# Editing a nanobody against a VapC family toxin

The target was a bacterial type II toxin-antitoxin system VapC family toxin.

Target sequence: MIILDTHTLIWFIMNDVKLSNNAKKLVVSSEAVFVSVATLWEIAIKMSIGKLSLDGDFDDLFPAQLLANELKVLPIHVDHLSQVSQLPLHHRDPFDRLIIAQGMVENMPIISRDAAFDAYPVKRIW

Starting nanobody, numbered sequentially: QVQLQQSGGGLVQAGGSLRLSCAASGRLFNILSTGWFRQAPGKEREFVGGIDVTSGTATYADSVRGRFTISRDDAKATVYLQMNSLKPEDTAVYYCATVLQGTPLSREEEYLIWGQGTQVTVSS

Predicted structure:
Amino acid sequence: MIILDTHTLIWFIMNDVKLSNNAKKLVVSSEAVFVSVATLWEIAIKMSIGKLSLDGDFDDLFPAQLLANELKVLPIHVDHLSQVSQLPLHHRDPFDRLIIAQGMVENMPIISRDAAFDAYPVKRIW
Amino acid sequence: QVQLQQSGGGLVQAGGSLRLSCAASGRLFNILSTGWFRQAPGKEREFVGGIDVTSGTATYADSVRGRFTISRDDAKATVYLQMNSLKPEDTAVYYCATVLQGTPLSREEEYLIWGQGTQVTVSS
């Protein structure tokens, strides 16, 4: 079971060259692939303020893309938030901090290009 | 784990036919295109043909065009390679592999999941 960070999700659905072949292989070969509610929230915010442009509206893209790619949504639990409250400030992005906390609590590897995740006791794969 | 299980190889006389199968055992069959490659002894692996998951259109290498046919059975999550009019030079280990939709089928380096390989031997 693995969790994608926000950039990994975007690059996968766009078939972007920035997504490593190892990451592509893990997404297609893993038994279960999760996307956090935090990632979906970040995307929605960035689209609403014009900092992310995708081919279509959020409602057109994400139900269809989650279904087509068989991606499971990982909800945010109080235990995840408790972990965030205790994270050292090595990484300051609130969405990434929540994804890291979820990876720690759920004991799931995170597929991420961002080596800053390595400052935490979470398995990062790229 | 998504895996590709190959079957259907063997020994056949020149002019004969074989049908190879490539069965997927995981998620995402509906967004993965399939390619067939072969490797003869002492040679580099080469593209044979493939089928695009979106359009259903098959593409073939020149050396097999008109003799080989690729088809797809969505209900069984299986891709087939029908090989007719076989020649001794078709002798090779045949591999199926999958790639994300929208990727040109002949780009071997883009393929993500590979089958185990199946020996095809064509005697003269």

All structures and binding effects here were computed rather than measured, and may be mistaken.

## Step 1: R27Y + L100T + L112V

In the binder's CDR1, R27 hydrogen-bonded to the backbone of target V27, S30 and N69. In CDR3, L100 lay against target F12 and K24, and L112 against K24 and V28. With all three edits introduced, the predicted verdict was severe impairment. No reliable pose emerged, and the blame could not be divided among the edits.

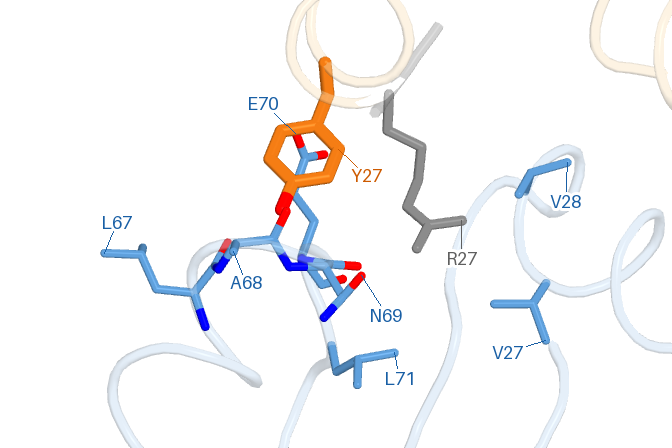
R27Y overlaid on the earlier pose near target V27, N69 and E70, with the old side chain gray, the new one orange and target residues blue. The close-ups each come from a single predicted structure, whose polar contacts are dashed; a bond that most other predictions lack is treated as absent in the text.

## Step 2: L28I

L28 in CDR1 rested on target V28, N69 and E70, with a backbone hydrogen bond to E70. The binder bearing L28I was predicted to fall far short of the starting design. Its placement was uncertain, but since both side chains are hydrophobic and equal in size, shape probably mattered.

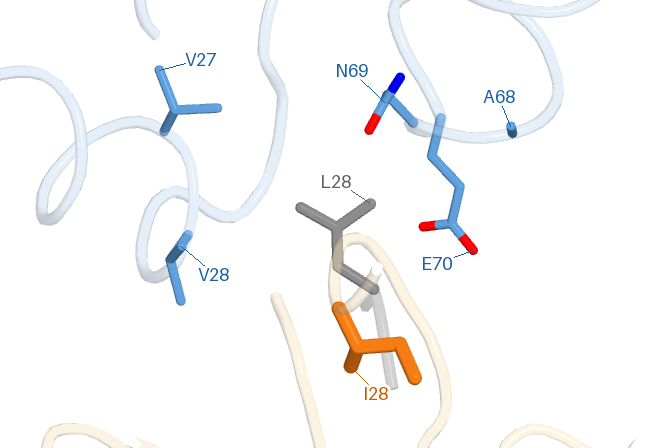
L28I beside target V28, N69 and E70.

## Step 3: I31R + T57S + E108Q

I31 in CDR1 only grazed target A68 and N69, while T57 (CDR2) and E108 (CDR3) had no steady contact. This variant was predicted to bind more tightly than the starting design, and all three edits were kept.

R31 packed against target A68 and hydrogen-bonded to N69, and binder R27 gained contact with target E70. S57 and Q108 still lacked steady contacts. Arginine's long, polar reach was the likeliest explanation, although it was not tested alone.

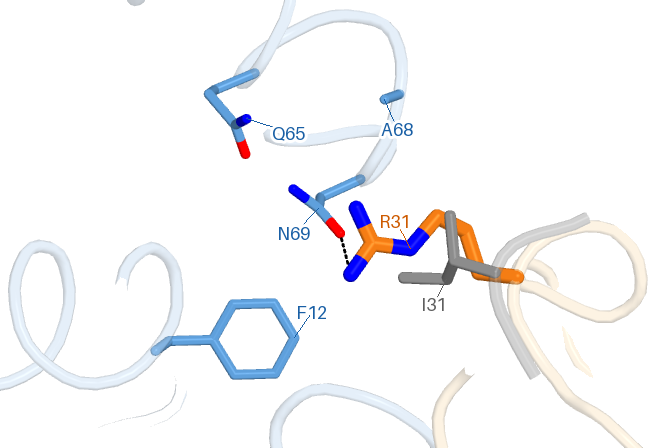
I31R with target F12, A68 and N69.

## Step 4: L32I + L100T + I113T

L32 in CDR1 touched target V28, L100 touched target F12, K24 and V28, and I113 in CDR3 brushed target V28 and S29. Against the best design so far, the variant came out far weaker in the prediction. It could not be placed reliably. Reshaping three hydrophobic residues around target V28 may have spoiled their joint fit.

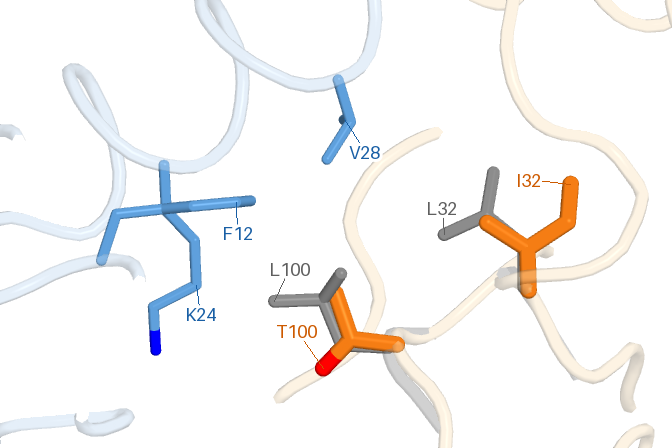
L100T and L32I overlaid on the earlier pose, near target F12, K24 and V28.

## Step 5: L100W

Binder L100 covered target F12, K24 and V28, all helical residues. Relative to the best design so far, L100W strengthened the modelled association and was carried forward.

W100 kept those contacts and added a hydrogen bond to target N15. Binder L28 reached target F12, while R27 traded its bond to the target S30 backbone for one to E70, plus a salt bridge. Tryptophan likely suited the site by pairing a broad nonpolar face with a hydrogen-bond donor.

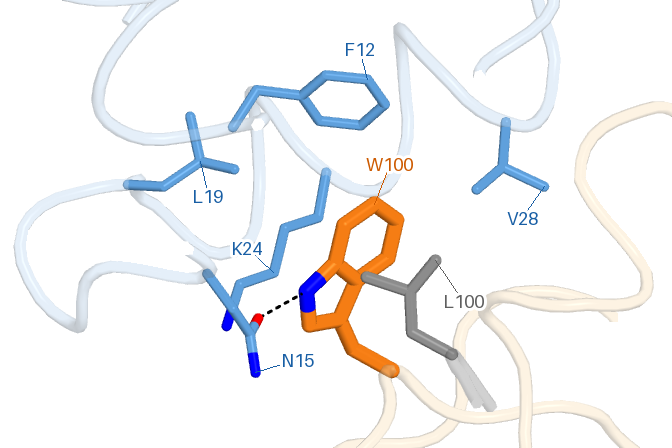
L100W among target F12, N15, K24 and V28.

## Step 6: R27Y

Binder R27 now bonded to the backbone of target V27, N69 and E70, touched V33 and formed a salt bridge with E70. Summed up briefly, the prediction for R27Y was much worse.

Y27 merely leaned on target E70, and binder L28 lost its backbone bond to that residue. Despite new contacts elsewhere, tyrosine apparently could not replace arginine's charge and multiple donors.

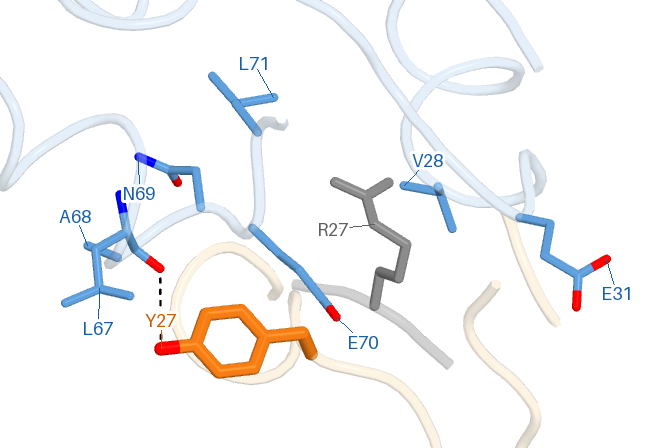
R27Y near target V28, N69 and E70.

## Step 7: Q101G

Q101 in CDR3 sat against N15 in a target loop. With glycine there, the computed verdict was a large impairment. There was no dependable pose to inspect; losing the contact or loosening CDR3 could each have contributed.

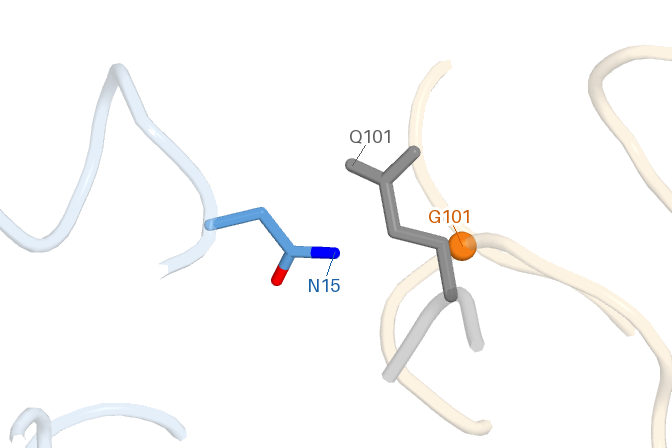
Q101G beside target N15.

## Step 8: Q101R

This edit swapped the same glutamine, the partner of target N15, for a longer, charged residue. The binder bearing it greatly underperformed the best design so far in the prediction.

R101 hardly reached target N15, binder L28 lost contact with target F12, and R31 lost a hydrogen bond to the F12 backbone. A poor local fit may have disturbed CDR1 too.

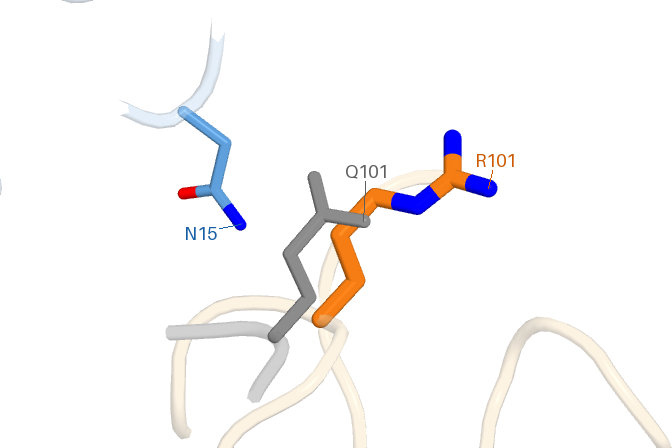
Q101R beside target N15.

## Step 9: Q101A

Alanine shortened the side chain that met target N15. The variant was predicted to bind far less tightly than the best design so far.

A101 only skimmed target N15, the same F12 contacts disappeared, and binder W100 lost its bond to N15. With smaller and larger replacements both disfavored, glutamine seemed to help seat the neighboring contacts.

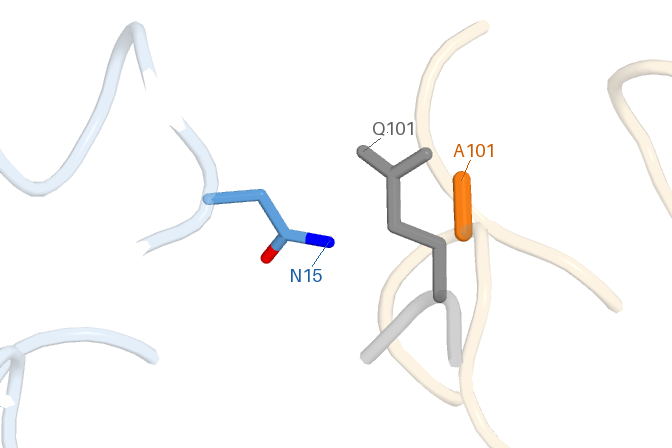
Q101A beside target N15.

## Step 10: L28Y

Binder L28 nestled among target F12, V27, V28 and N69, with its backbone bonded to E70. So, L28Y versus the best design so far: the variant was predicted to bind more weakly.

Y28 kept the packing partners and bonded to the target N69 backbone. However, binder R27 exchanged its bonds to the backbone of target N69 and E70 for S30 and E31. The larger ring may have fitted at its neighbor's expense.

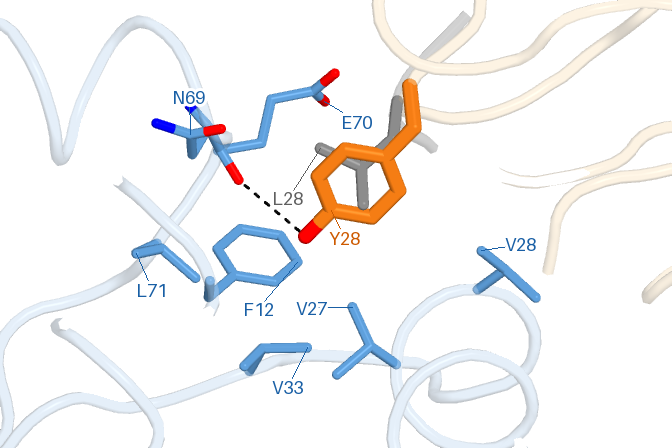
L28Y among target F12, V27, V28 and N69.

## Step 11: R31I + W100L + Q108E

These edits restored three starting residues. R31 had hydrogen-bonded to target F12 and N69, W100 had covered target F12, K24 and V28 and bonded to N15, and Q108 had no steady partner. Relative to the best design so far, the reversal greatly weakened the computed association.

I31 made only glancing contacts, and L100 retained just target F12 and K24. This agreed with step 5 on tryptophan, without isolating arginine's share.

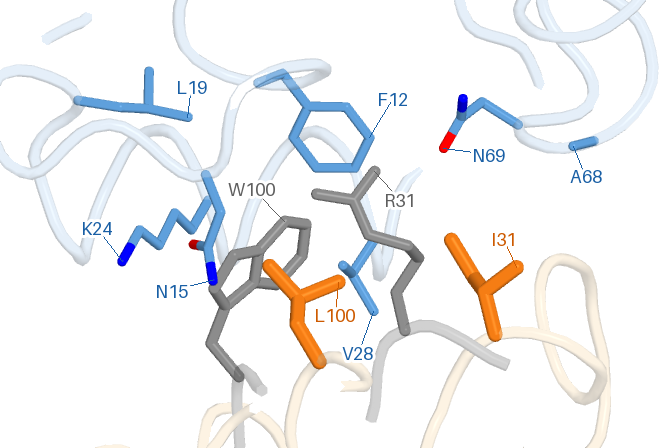
W100L and R31I with target F12, N15, K24 and N69.

## Step 12: L112A

Binder L112 lay along target K24 and K25. In a word, the prediction for L112A was worse. A112 scarcely met K25, and binder R27 lost contact with target V33. Lysines have long nonpolar stems, which leucine probably covered better than a methyl group could.

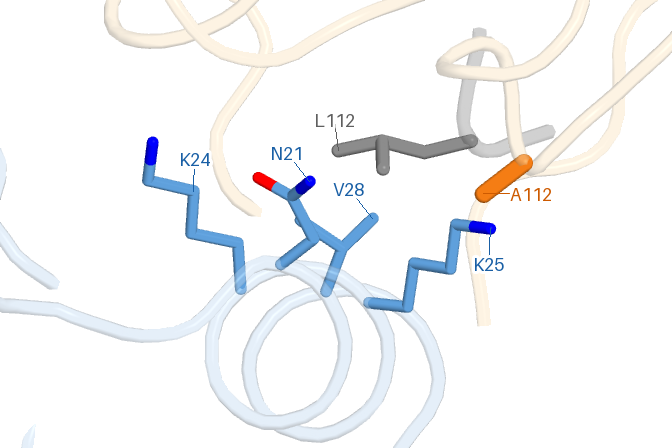
L112A near target N21, K24 and K25.

## Step 13: W100D

Binder W100 spanned target F12, K24 and V28 and bonded to N15. With aspartate introduced, the predicted verdict was heavy impairment, and no trustworthy pose was found. Despite the nearby lysine, a small charged group was presumably a poor cover for this largely nonpolar patch.

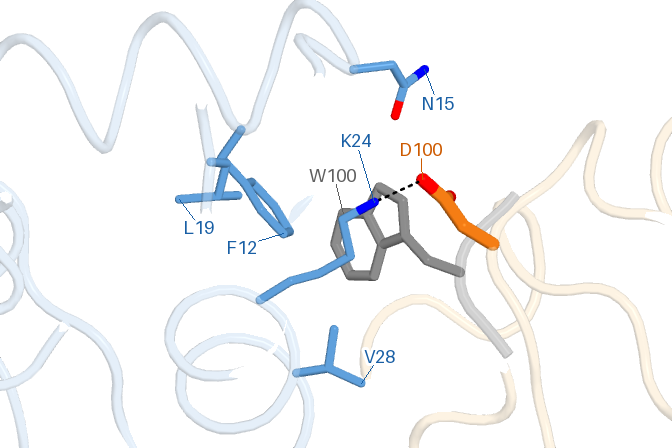
W100D among target F12, N15, K24 and V28.

## Step 14: R27G + R31Y + L112R

Binder R27 and R31 supplied hydrogen bonds around target N69, and L112 contacted target K24 and K25. The binder bearing these edits was predicted to trail the best design so far by a wide margin. Its pose was unresolved. Removing both arginines and placing a positive charge beside lysines were plausible, inseparable causes.

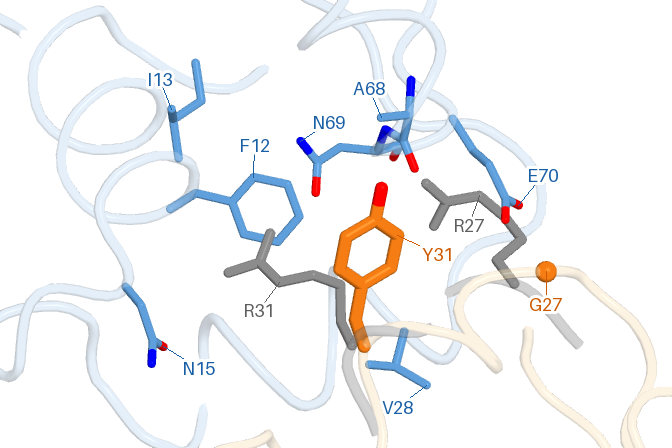
R27G and R31Y overlaid on the earlier pose, near target F12, N69 and E70.

## Step 15: L28G

This edit removed the leucine side chain lying between target F12, V27, V28 and N69. The variant was expected to bind much less tightly than the best design so far. No clear pose formed; glycine likely left a gap and made CDR1 more flexible.

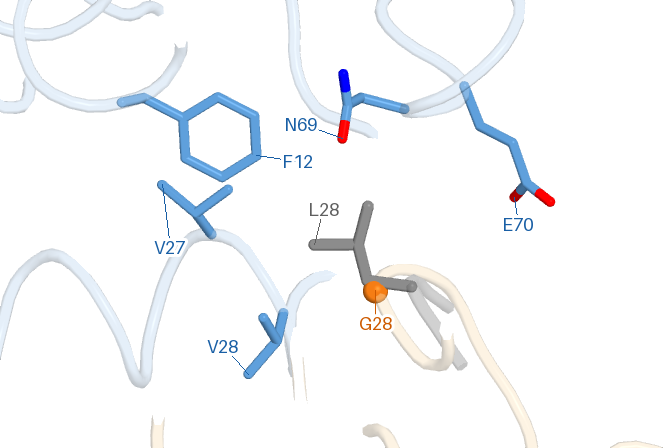
L28G among target F12, V27, V28 and N69.

## Step 16: L32K

Binder L32 pressed against target V28. Set against the best design so far, L32K bound far more weakly in the prediction.

K32 barely reached V28 and binder L112 lost target K24, although Q101 gained a backbone hydrogen bond to target N15. A valine offers a charge no partner, which probably made lysine costly here.

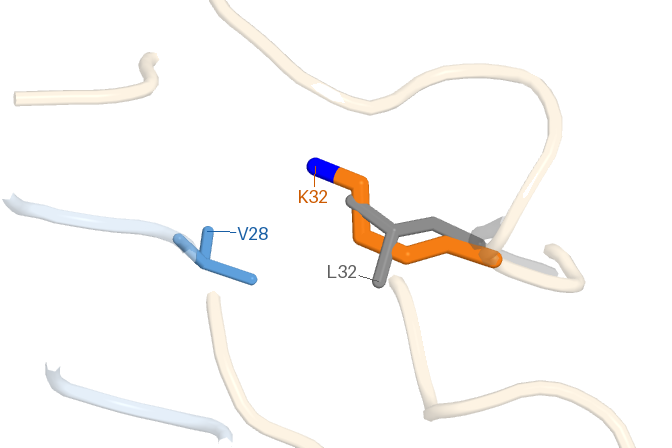
L32K beside target V28.

## Step 17: I113F

Binder I113 had only marginal contact with target V28 and S29. Relative to the best design so far, I113F strengthened the predicted association and was kept.

F113 packed against target K25 and V28. Binder R27 gained packing and a backbone-to-backbone bond with target V28, while W100 lost its V28 contact and L112 shifted from target K24 to N21. The ring probably reached helix surface that isoleucine had left uncovered.

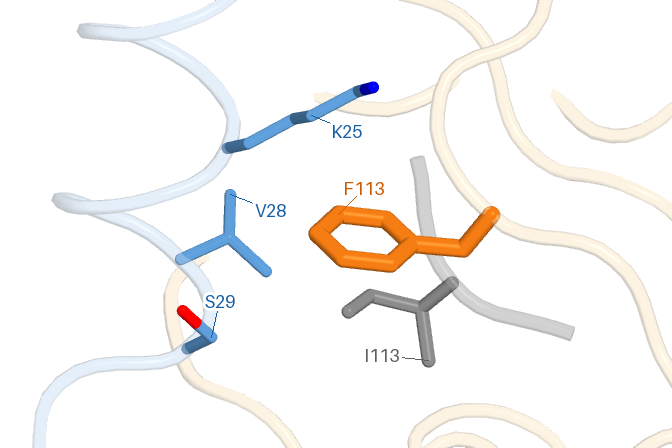
I113F with target K25, V28 and S29.

## Step 18: L112Y

Binder L112 now touched target N21 and K25. My one-word summary of the prediction for L112Y would be worse.

Y112 kept only K25. Binder W100 regained target V28, but R27 lost its contacts there, and framework Q3 lost target S29. Since alanine also fell short, leucine's intermediate size seemed the better fit.

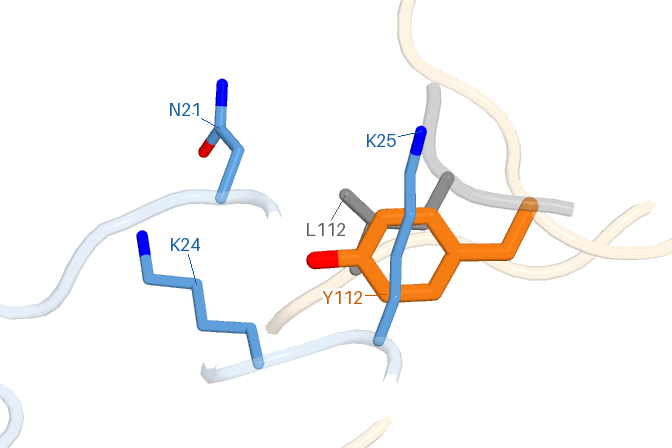
L112Y near target N21, K24 and K25.

## The best design and what the target wants

The best design carried I31R + T57S + L100W + E108Q + I113F. It was predicted to bind far better than the start, with a confidently modelled interface.

Final sequence: QVQLQQSGGGLVQAGGSLRLSCAASGRLFNRLSTGWFRQAPGKEREFVGGIDVTSGSATYADSVRGRFTISRDDAKATVYLQMNSLKPEDTAVYYCATVWQGTPLSRQEEYLFWGQGTQVTVSS

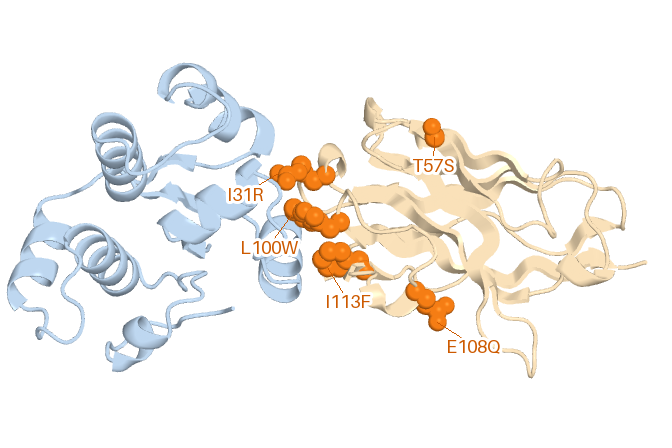
The final complex, with the target pale blue, the binder pale orange and side chains that differ from the start as orange spheres.

The predictions favored hydrophobic cover over target F12, V28 and the stems of K24 and K25, bordered by hydrogen bonds. In CDR1, that meant R27 for the target backbone and E70, and leucines at 28 and 32. R31 added bonds to target F12 and N69, though its benefit was never isolated.

In CDR3, they favored large aromatics, W100 and F113, with Q101 beside target N15 and a medium-sized leucine at 112. Binder S57 and Q108 came along without a demonstrated role.

They disfavored charges at binder positions 32 and 100, tyrosine at 27, reshaping L28, and either shrinking or enlarging Q101 or L112.